Editing a nanobody against an Acidobacteriota toxin

The target is a toxin from an Acidobacteriota bacterium, possibly a single domain of it: MNVKGKLLTFVEVPIFVKRIEELGGLDLLTAIEDELIENPERGALIKGTNGARKARIADPRKRGGKSGGLRYIYTYFVAYDRIYLLYLYGKGEQSELTATQKKQLGEVIKEAKEMLRNKHKIKGD

The starting nanobody, numbered sequentially along its chain: QVQLVESGGGLVQAGGSLRLSCAASGRTSSIRGMGWFRQAPGKEREFVAAIYWLFDATYYADSVKGRFTISRDNAKNTVYLQMNSLKPEDTAVYYCAAATKYSLGDYRYFFGDYWGQGTQVTVSS

Here is the predicted structure of the unmutated complex.
């Protein structure tokens, strides 16, 4: 799956997998991935998170369209052609991330970068 | 350094309930999640439940889903394991553990940075 002959790799972290199973299963996951394949930068950057992005997607269980549906949080590591799918929630659960959640997302993204760097270092060793 | 102290173990009849507590002290700002493991005599230590700070994400072993609930009190750096509908096979030493990294893969393998001394739970038939 790529835009200009490059492959994007999706990494679903455990909490995202749990939320996908709760909210829409494989059809929802496929819809999210298809959107991000078309435009990996489609989500708005969340300040204070070191690169997390938020996008909206229609809730398959409801008739609210994208504005009344679900939100997903992800980050896109351009240098590694990787997208980490981090969280998924409904409009009624939360309208805005807290300062604590933004800081924690920044910590998660830093840890993901370190994992990617170490994976490439181990391979090169 | 982080120290973990478990409490709340004891003897209970099958069908009964217990609530375990694990209090963290020391450099608690490094903790990203806490969890419970258990070890019965002659068996390997096994995962029971975990909670990660980001979005309070919870995870359970299949053998305890629906019976056990993990929760935390952020103000006290304390996690709890509410154990309901206890069975003789739940008899074990229960260990609290803390992780200093978020689970970006299999959540069962990111624990081991810090461990408590354990608390005995005995469920009589």
């Amino acid at each position: 799956m790529n835009v200009k002959g490059k492959l994007l790799t999706f990494v679903e972290v455990p909490i995202f997998v749990k939320r996908i199973e709760e909210l829409g299963g494989l059809d929802l996951l496929t819809a999210i991935e298809d959107e991000l394949i078309e435009n990996p930068e489609r989500g708005a950057l969340i300040k204070g998170t070191n690169g997390a992005r938020k996008a909206r997607i229609a809730d398959p269980r409801k008739r609210g369209g994208k504005s009344g549906g679900l939100r997903y949080i992800y980050t896109y590591f351009v240098a590694y052609d990787r997208i980490y799918l981090l969280y998924l929630y409904g409009k009624g659960e939360q309208s805005e991330l807290t300062a604590t959640q933004k800081k924690q997302l920044g910590e998660v993204i830093k840890e993901a970068k370190e994992m990617l760097r170490n994976k490439h270092k181990i391979k090169g060793d | 350094q982080v120290q973990l102290v478990e409490s709340g173990g004891g003897l209970v009849q099958a069908g009964g309930s217990l609530r375990l507590s694990c209090a963290a002290s020391g450099r608690t700002s490094s903790i990203r999640g806490m969890g419970w493991f258990r070890q019965a005599p002659g068996k390997e230590r096994e995962f029971v439940a975990a909670i990660y700070w980001l979005f309070d994400a919870t995870y359970y072993a299949d053998s305890v889903k629906g019976r056990f609930t993990i929760s935390r009190d952020n103000a006290k750096n304390t996690v709890y394991l509410q154990m309901n509908s206890l069975k003789p096979e739940d008899t074990a030493v229960y260990y609290c553990a803390a992780a200093t990294k978020y689970s970006l893969g299999d959540y069962r393998y990111f624990f081991g940075d810090y461990w408590g001394q354990g608390t005995q739970v005995t469920v009589s038939s």

All structures here are modeled, and every effect on binding is a computed estimate that no experiment has tested.

Round 1. Problem: The starting nanobody is the first working design. Its F55, in CDR2, packs against target Y87, L97, Q101 and L105. What does F55L do? Solution: Predicted affinity decreases sharply, and the edit is dropped. The model can no longer place the binder reliably. Leucine is still hydrophobic, so the site probably needs the size or flat shape of the ring.

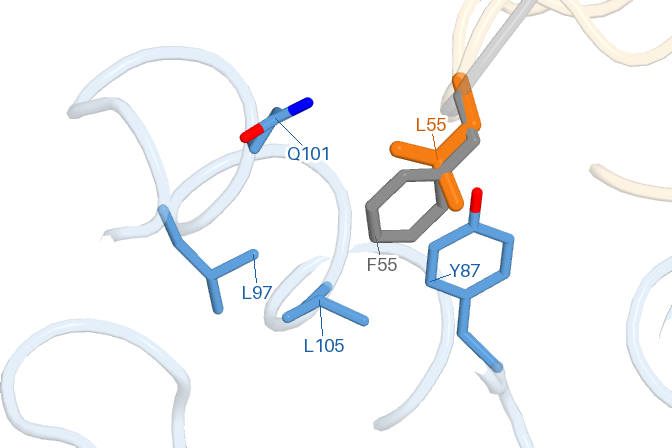
F55L beside target Y87, L97, Q101 and L105, with the old side chain gray, the new one orange and target residues blue. Each close-up shows one of several predicted models, with close polar atoms joined by dashes; only those that persist from model to model count as bonds in the text.

Round 2. Problem: In CDR3, Y102 hydrogen-bonds to target E107, rests on V108 and E111, and bonds to E111 through its backbone. How does Y102L fare? Solution: It underperforms in silico and is discarded. Leucine packs on target Q104 and V108, but both hydrogen bonds go, as does binder R32's salt bridge to E111. A nonpolar side chain seems to serve these glutamates poorly.

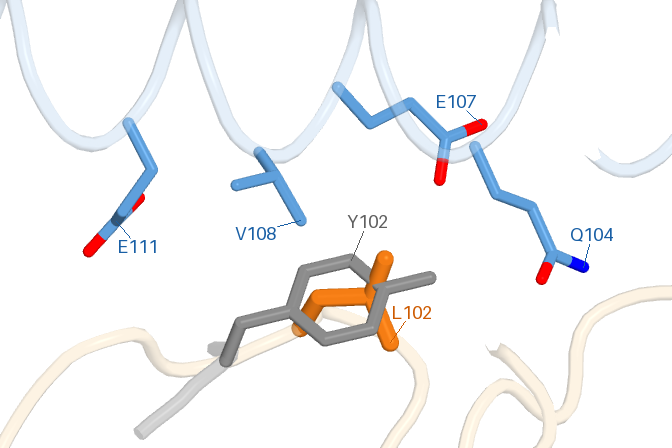
Y102L with target Q104, E107, V108 and E111.

Round 3. Problem: F55K replaces the ring lying on target Y87, L97, Q101 and L105, while S103R and Y107K alter CDR3 residues that graze target P14. What follows from all three? Solution: The calculation strongly disfavors them, and none is kept. No dependable pose emerges. A charge in F55's largely hydrophobic site is a plausible cause, but the edits cannot be judged separately.

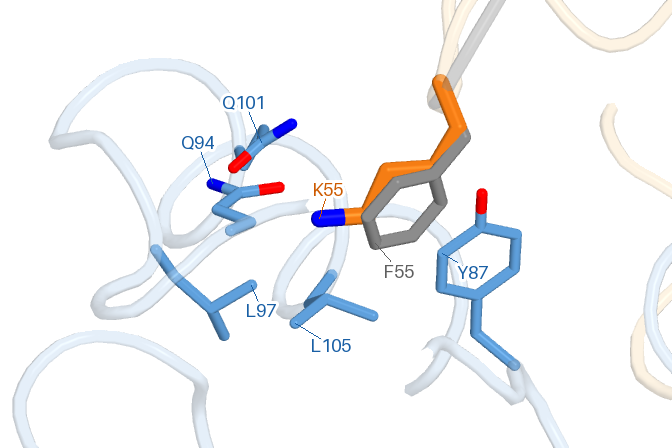
F55K, overlaid on the earlier pose, with target Y87, Q94, L97, Q101 and L105.

Round 4. Problem: T58, in CDR2, makes a backbone hydrogen bond to target K18. Does T58Q matter? Solution: Predicted affinity is essentially unchanged, so threonine stays. Glutamine only brushes K18 and the bond is gone, which suggests that it contributes little.

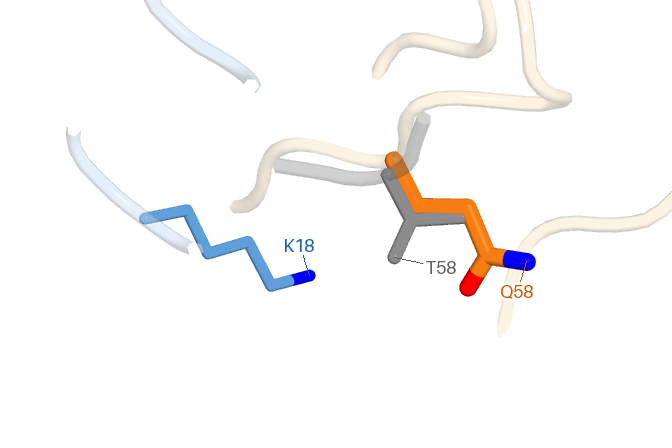
T58Q next to target K18.

Round 5. Problem: G112, in CDR3, has no lasting contact with the target. What comes of G112A? Solution: The predicted effect is neutral, and the edit is not adopted. Alanine makes no lasting contact either, and the loop apparently tolerates the extra methyl group.

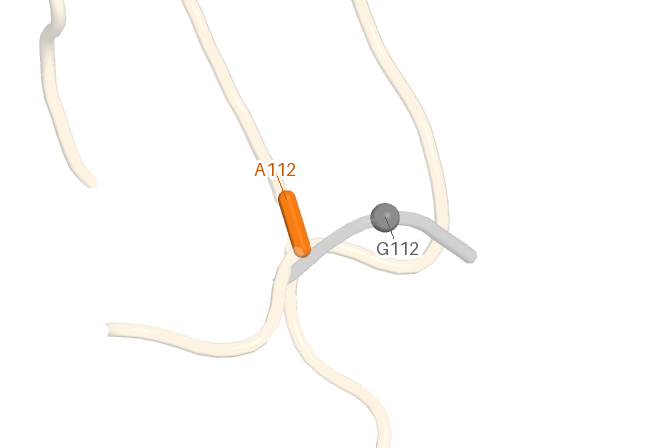
G112A, with no target residue near enough to draw.

Round 6. Problem: Binder L54 lies on target Q104 and L105, F55 on Y87, L97, Q101 and L105, and binder L104 on target A112 and M115. How do L54V, F55R and L104D perform together? Solution: The variant is a much poorer predicted binder and is set aside. Its placement is uncertain. Shrinking one hydrophobic contact and charging two others probably undermines the packing, though no single edit can be blamed.

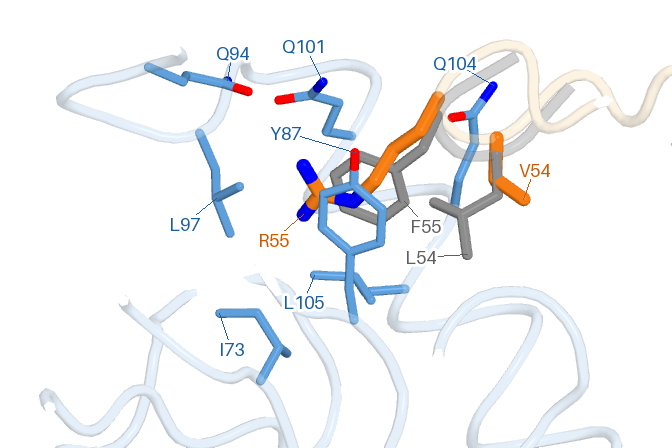
F55R and L54V, overlaid on the earlier pose, with target I73, Y87, Q94, L97, Q101, Q104 and L105.

Round 7. Problem: T58W puts a large ring where the binder's backbone bonds to target K18. What is the effect? Solution: The variant performs about equally in silico, and T58 remains. Tryptophan packs against K18 in place of the hydrogen bond. Together with round 4, this suggests a permissive position.

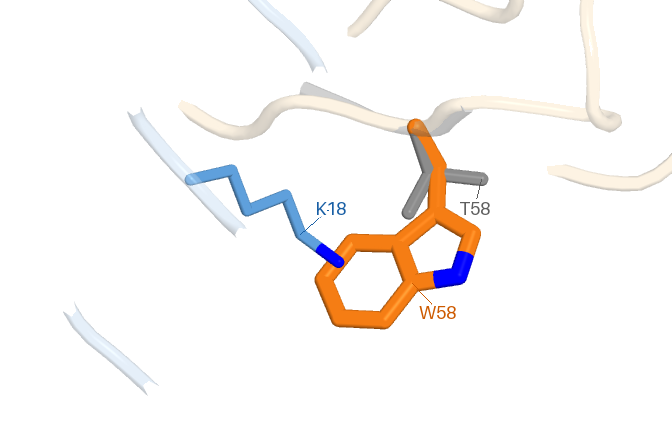
T58W next to target K18.

Round 8. Problem: Y102H offers a smaller polar ring where tyrosine meets target E107, V108 and E111. How does it compare? Solution: Predicted affinity decreases, so the working design stands. Histidine preserves the packing on V108 and E111 and the backbone bond to E111, but not the hydrogen bond to E107. That missing bond may explain the decline.

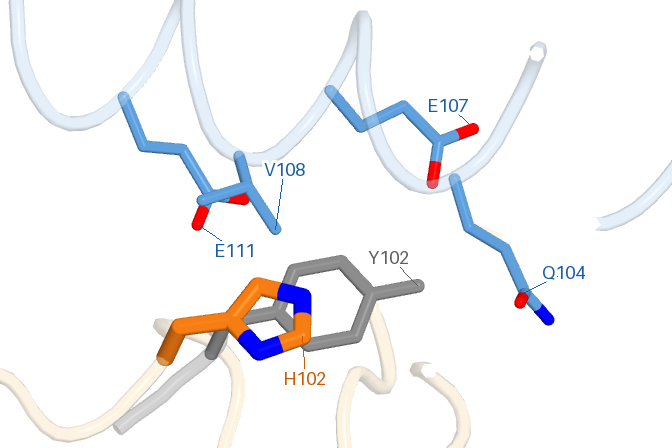
Y102H with target Q104, E107, V108 and E111.

Round 9. Problem: G105, in CDR3, makes only glancing contact with target P14. What happens with G105L? Solution: The calculation favors it, and it joins the working design. Leucine packs on target I15, and binder S103 gains a backbone hydrogen bond to target E111. Binder R32 loses its salt bridge to E111, and F55 loses touch with target L97 and Q101. Covering hydrophobic surface that glycine could not reach likely outweighs these losses.

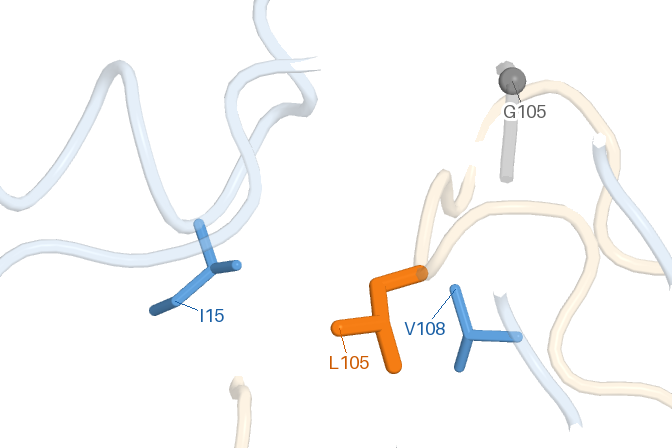
G105L with target I15 and V108, the old binder overlaid on the new pose.

Round 10. Problem: Binder Y102 now packs on target Q104, E107 and V108 and retains its backbone bond to E111. What does Y102N bring? Solution: The predicted effect is positive, and the edit is carried forward. Asparagine hydrogen-bonds to both E107 and E111 while keeping the V108 contact and the backbone bond. Its short amide seems to suit the glutamates, with which the leucine and histidine side chains formed no such bonds.

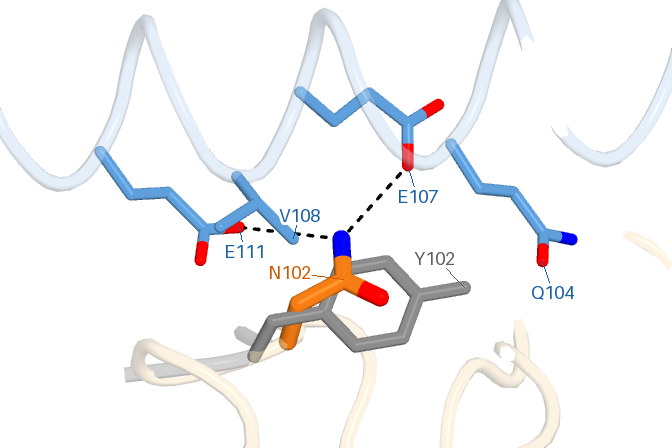
Y102N with target Q104, E107, V108 and E111.

Round 11. Problem: R108, in CDR3, is only just in contact with target P14. How does R108L turn out? Solution: It is a poorer predicted binder, so arginine is retained. Leucine finds no stable contact. Elsewhere, binder N102 loses its bonds to target E111, and binder Y59 its bond to the backbone of target I15. The local contacts do not explain this, and the arginine may act indirectly by supporting the loop's shape.

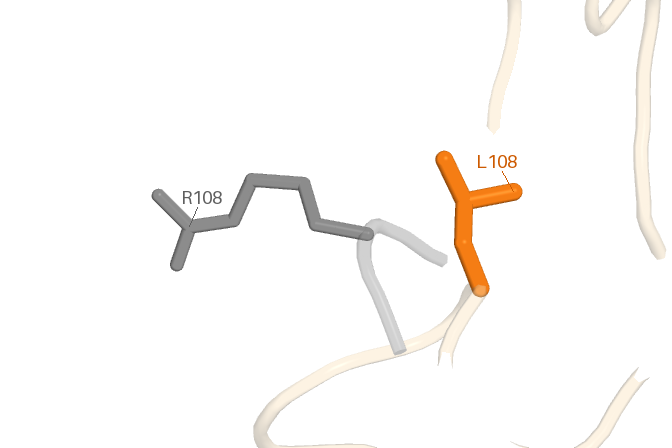
R108L, the old binder overlaid on the new pose, with no target residue near enough to draw.

Round 12. Problem: Binder F55 now rests on target Y87, Y59 in CDR2 packs on P14 and bonds to the I15 backbone, and Y109 in CDR3 has no consistent contact. What do F55Y, Y59H and Y109G do together? Solution: The predicted effect is strongly negative, and all are discarded. The model settles on no trustworthy pose. Two interface rings change and a glycine may loosen CDR3, so the cause remains open.

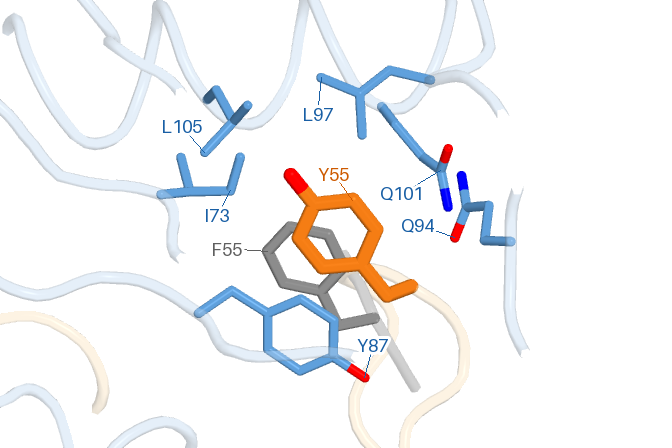
F55Y with target I73, Y87, Q94, L97, Q101 and L105.

Round 13. Problem: F55H alone changes the binder ring that lies against target Y87. What is the result? Solution: It underperforms badly in silico, and phenylalanine stays. The binder has no convincing placement. Aromaticity is apparently not enough, since histidine is smaller and more polar than this site seems to accept.

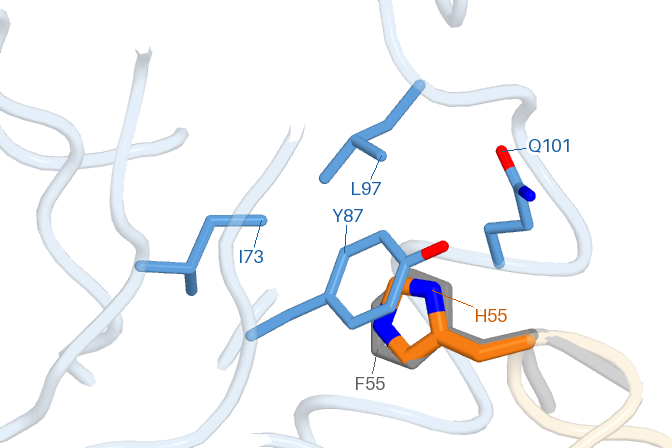
F55H, overlaid on the earlier pose, with target I73, Y87, L97 and Q101.

Round 14. Problem: F55W enlarges that same ring beside target Y87. How does it fare? Solution: Predicted affinity decreases, though less steeply than with histidine, and the edit is dropped. Tryptophan packs on target Y87 and L105, but binder Y59 loses its bond to target I15, and binder N102 its bonds to E111. The bulkier ring may fill the site at the price of nudging other contacts out of line.

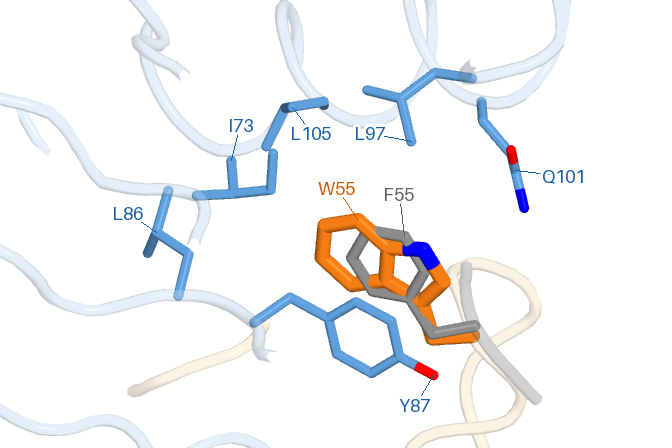
F55W with target I73, L86, Y87, L97, Q101 and L105.

Round 15. Problem: Binder N102 hydrogen-bonds to target E107 and E111 and touches V108. What does N102R do among these acidic neighbors? Solution: It is heavily disfavored by the calculation, and N102 is kept. No reliable pose remains. Opposite charge evidently does not suffice, perhaps because the long arginine cannot reproduce asparagine's close-range bonds.

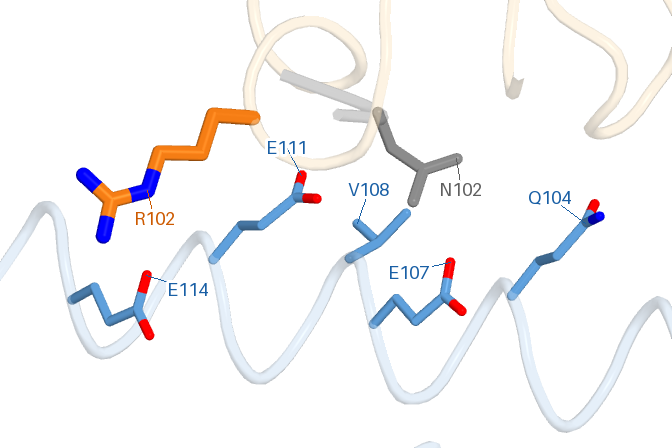
N102R, overlaid on the earlier pose, with target Q104, E107, V108, E111 and E114.

Round 16. Problem: R32, in CDR1, forms a salt bridge with target E107, packs on Q104 and lies near the like-charged K103. In CDR3, L104 touches target A112 and M115, and D106 touches P14. What comes of R32F, L104F and D106N together? Solution: The variant outperforms in silico and becomes the working design. The pose shifts: F32 packs on target Q104 and V108, F104 settles on V13, P14, I15 and V108, and N106 grazes M115. Binder Y52 gains contact with target P14 and I15, and W53 a backbone bond to target Q104, while N102 loses E107 and V108. Broader hydrophobic packing and relief of the repulsion with K103 may both help, but no edit can take the credit alone.

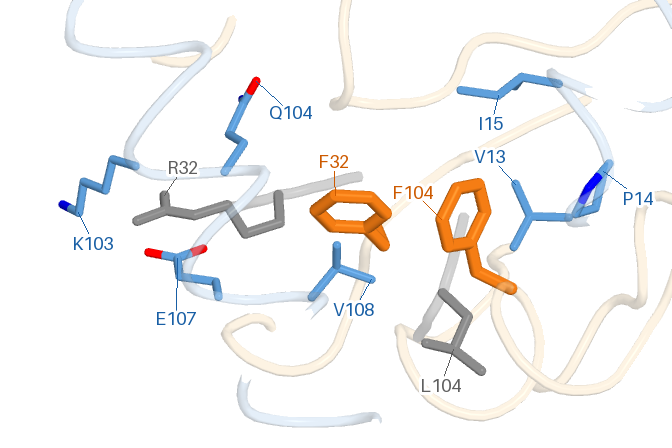
L104F and R32F with target V13, P14, I15, K103, Q104, E107 and V108.

Round 17. Problem: Binder F32 lies on target Q104 and V108, F55 now on I73, Y87, Q94, L97 and Q101, and F104 on V13, P14, I15 and V108. How do F32Y, F55Y and F104I perform? Solution: Predicted affinity decreases greatly, so the phenylalanines stay. Y32 merely skims target Q104, Y55 loses I73 and Q101, and I104 moves to A112 and M115. Binder L54 also leaves target I15. The hydrophobic fit appears to loosen throughout, with each edit's share unknown.

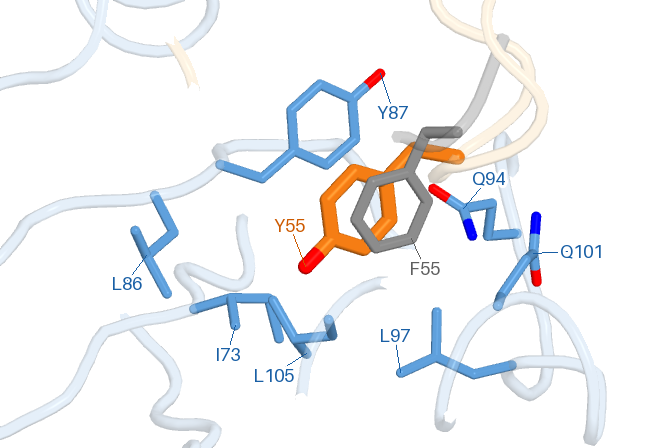
F55Y with target I73, L86, Y87, Q94, L97, Q101 and L105.

Round 18. Problem: Binder Y59 now packs against target K18. What does Y59R change? Solution: The calculation has no clear preference, and tyrosine is retained. Arginine forms a salt bridge with target E21, binder T58 bonds to K18 through its backbone, and framework K65 no longer sits near that like charge. These gains may simply offset the lost packing.

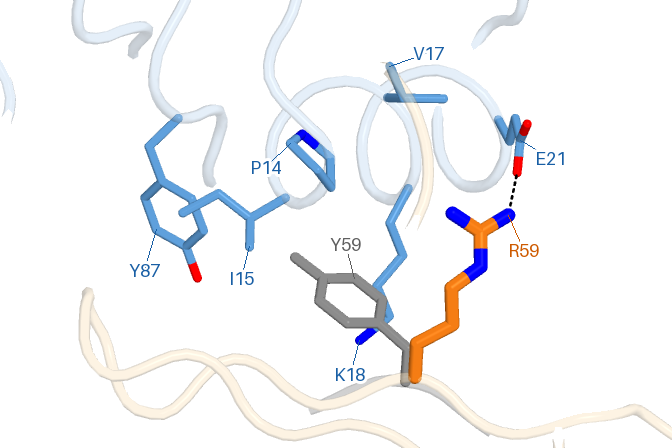
Y59R with target P14, I15, V17, K18, E21 and Y87.

The best design comes from round 16 and carries R32F, Y102N, L104F, G105L and D106N. It is a far better predicted binder than the start, with a confidently modeled interface.

Its sequence: QVQLVESGGGLVQAGGSLRLSCAASGRTSSIFGMGWFRQAPGKEREFVAAIYWLFDATYYADSVKGRFTISRDNAKNTVYLQMNSLKPEDTAVYYCAAATKNSFLNYRYFFGDYWGQGTQVTVSS

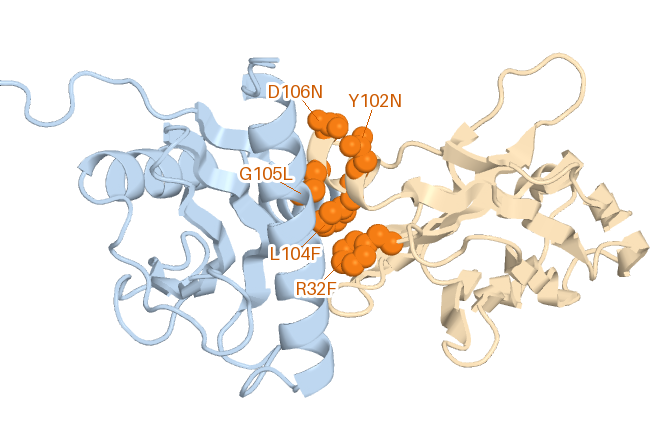
The final complex, target in pale blue and binder in pale orange, with side chains that differ from the start as orange spheres.

For this target, the predictions favor broad hydrophobic packing by CDR2 and CDR3. The clearest preference is for phenylalanine at binder position 55, against target I73, Y87, Q94, L97 and Q101. They also favor leucine over glycine at binder position 105, which ends up on target Y84, V108, E111, A112 and M115. F104 covers the target's V13 to I15 stretch and V108, and F32 lies on Q104 and V108, although these rings are supported only as part of a combined change. Binder Y52, L54 and A57 add packing around target I15.

Among polar residues, the predictions favor asparagine at binder position 102, though its bonds to the glutamates belong to the pose before the shift. They also favor keeping binder R108, which finally pairs with target E12. Binder positions 58, 59 and 112 tolerate the substitutions tried without a clear gain.

The calculation advises against smaller, larger or more polar replacements for F55, and against leucine, histidine or arginine at 102. It also cautions against treating a residue with few contacts as expendable, or expecting a new salt bridge to raise predicted affinity by itself.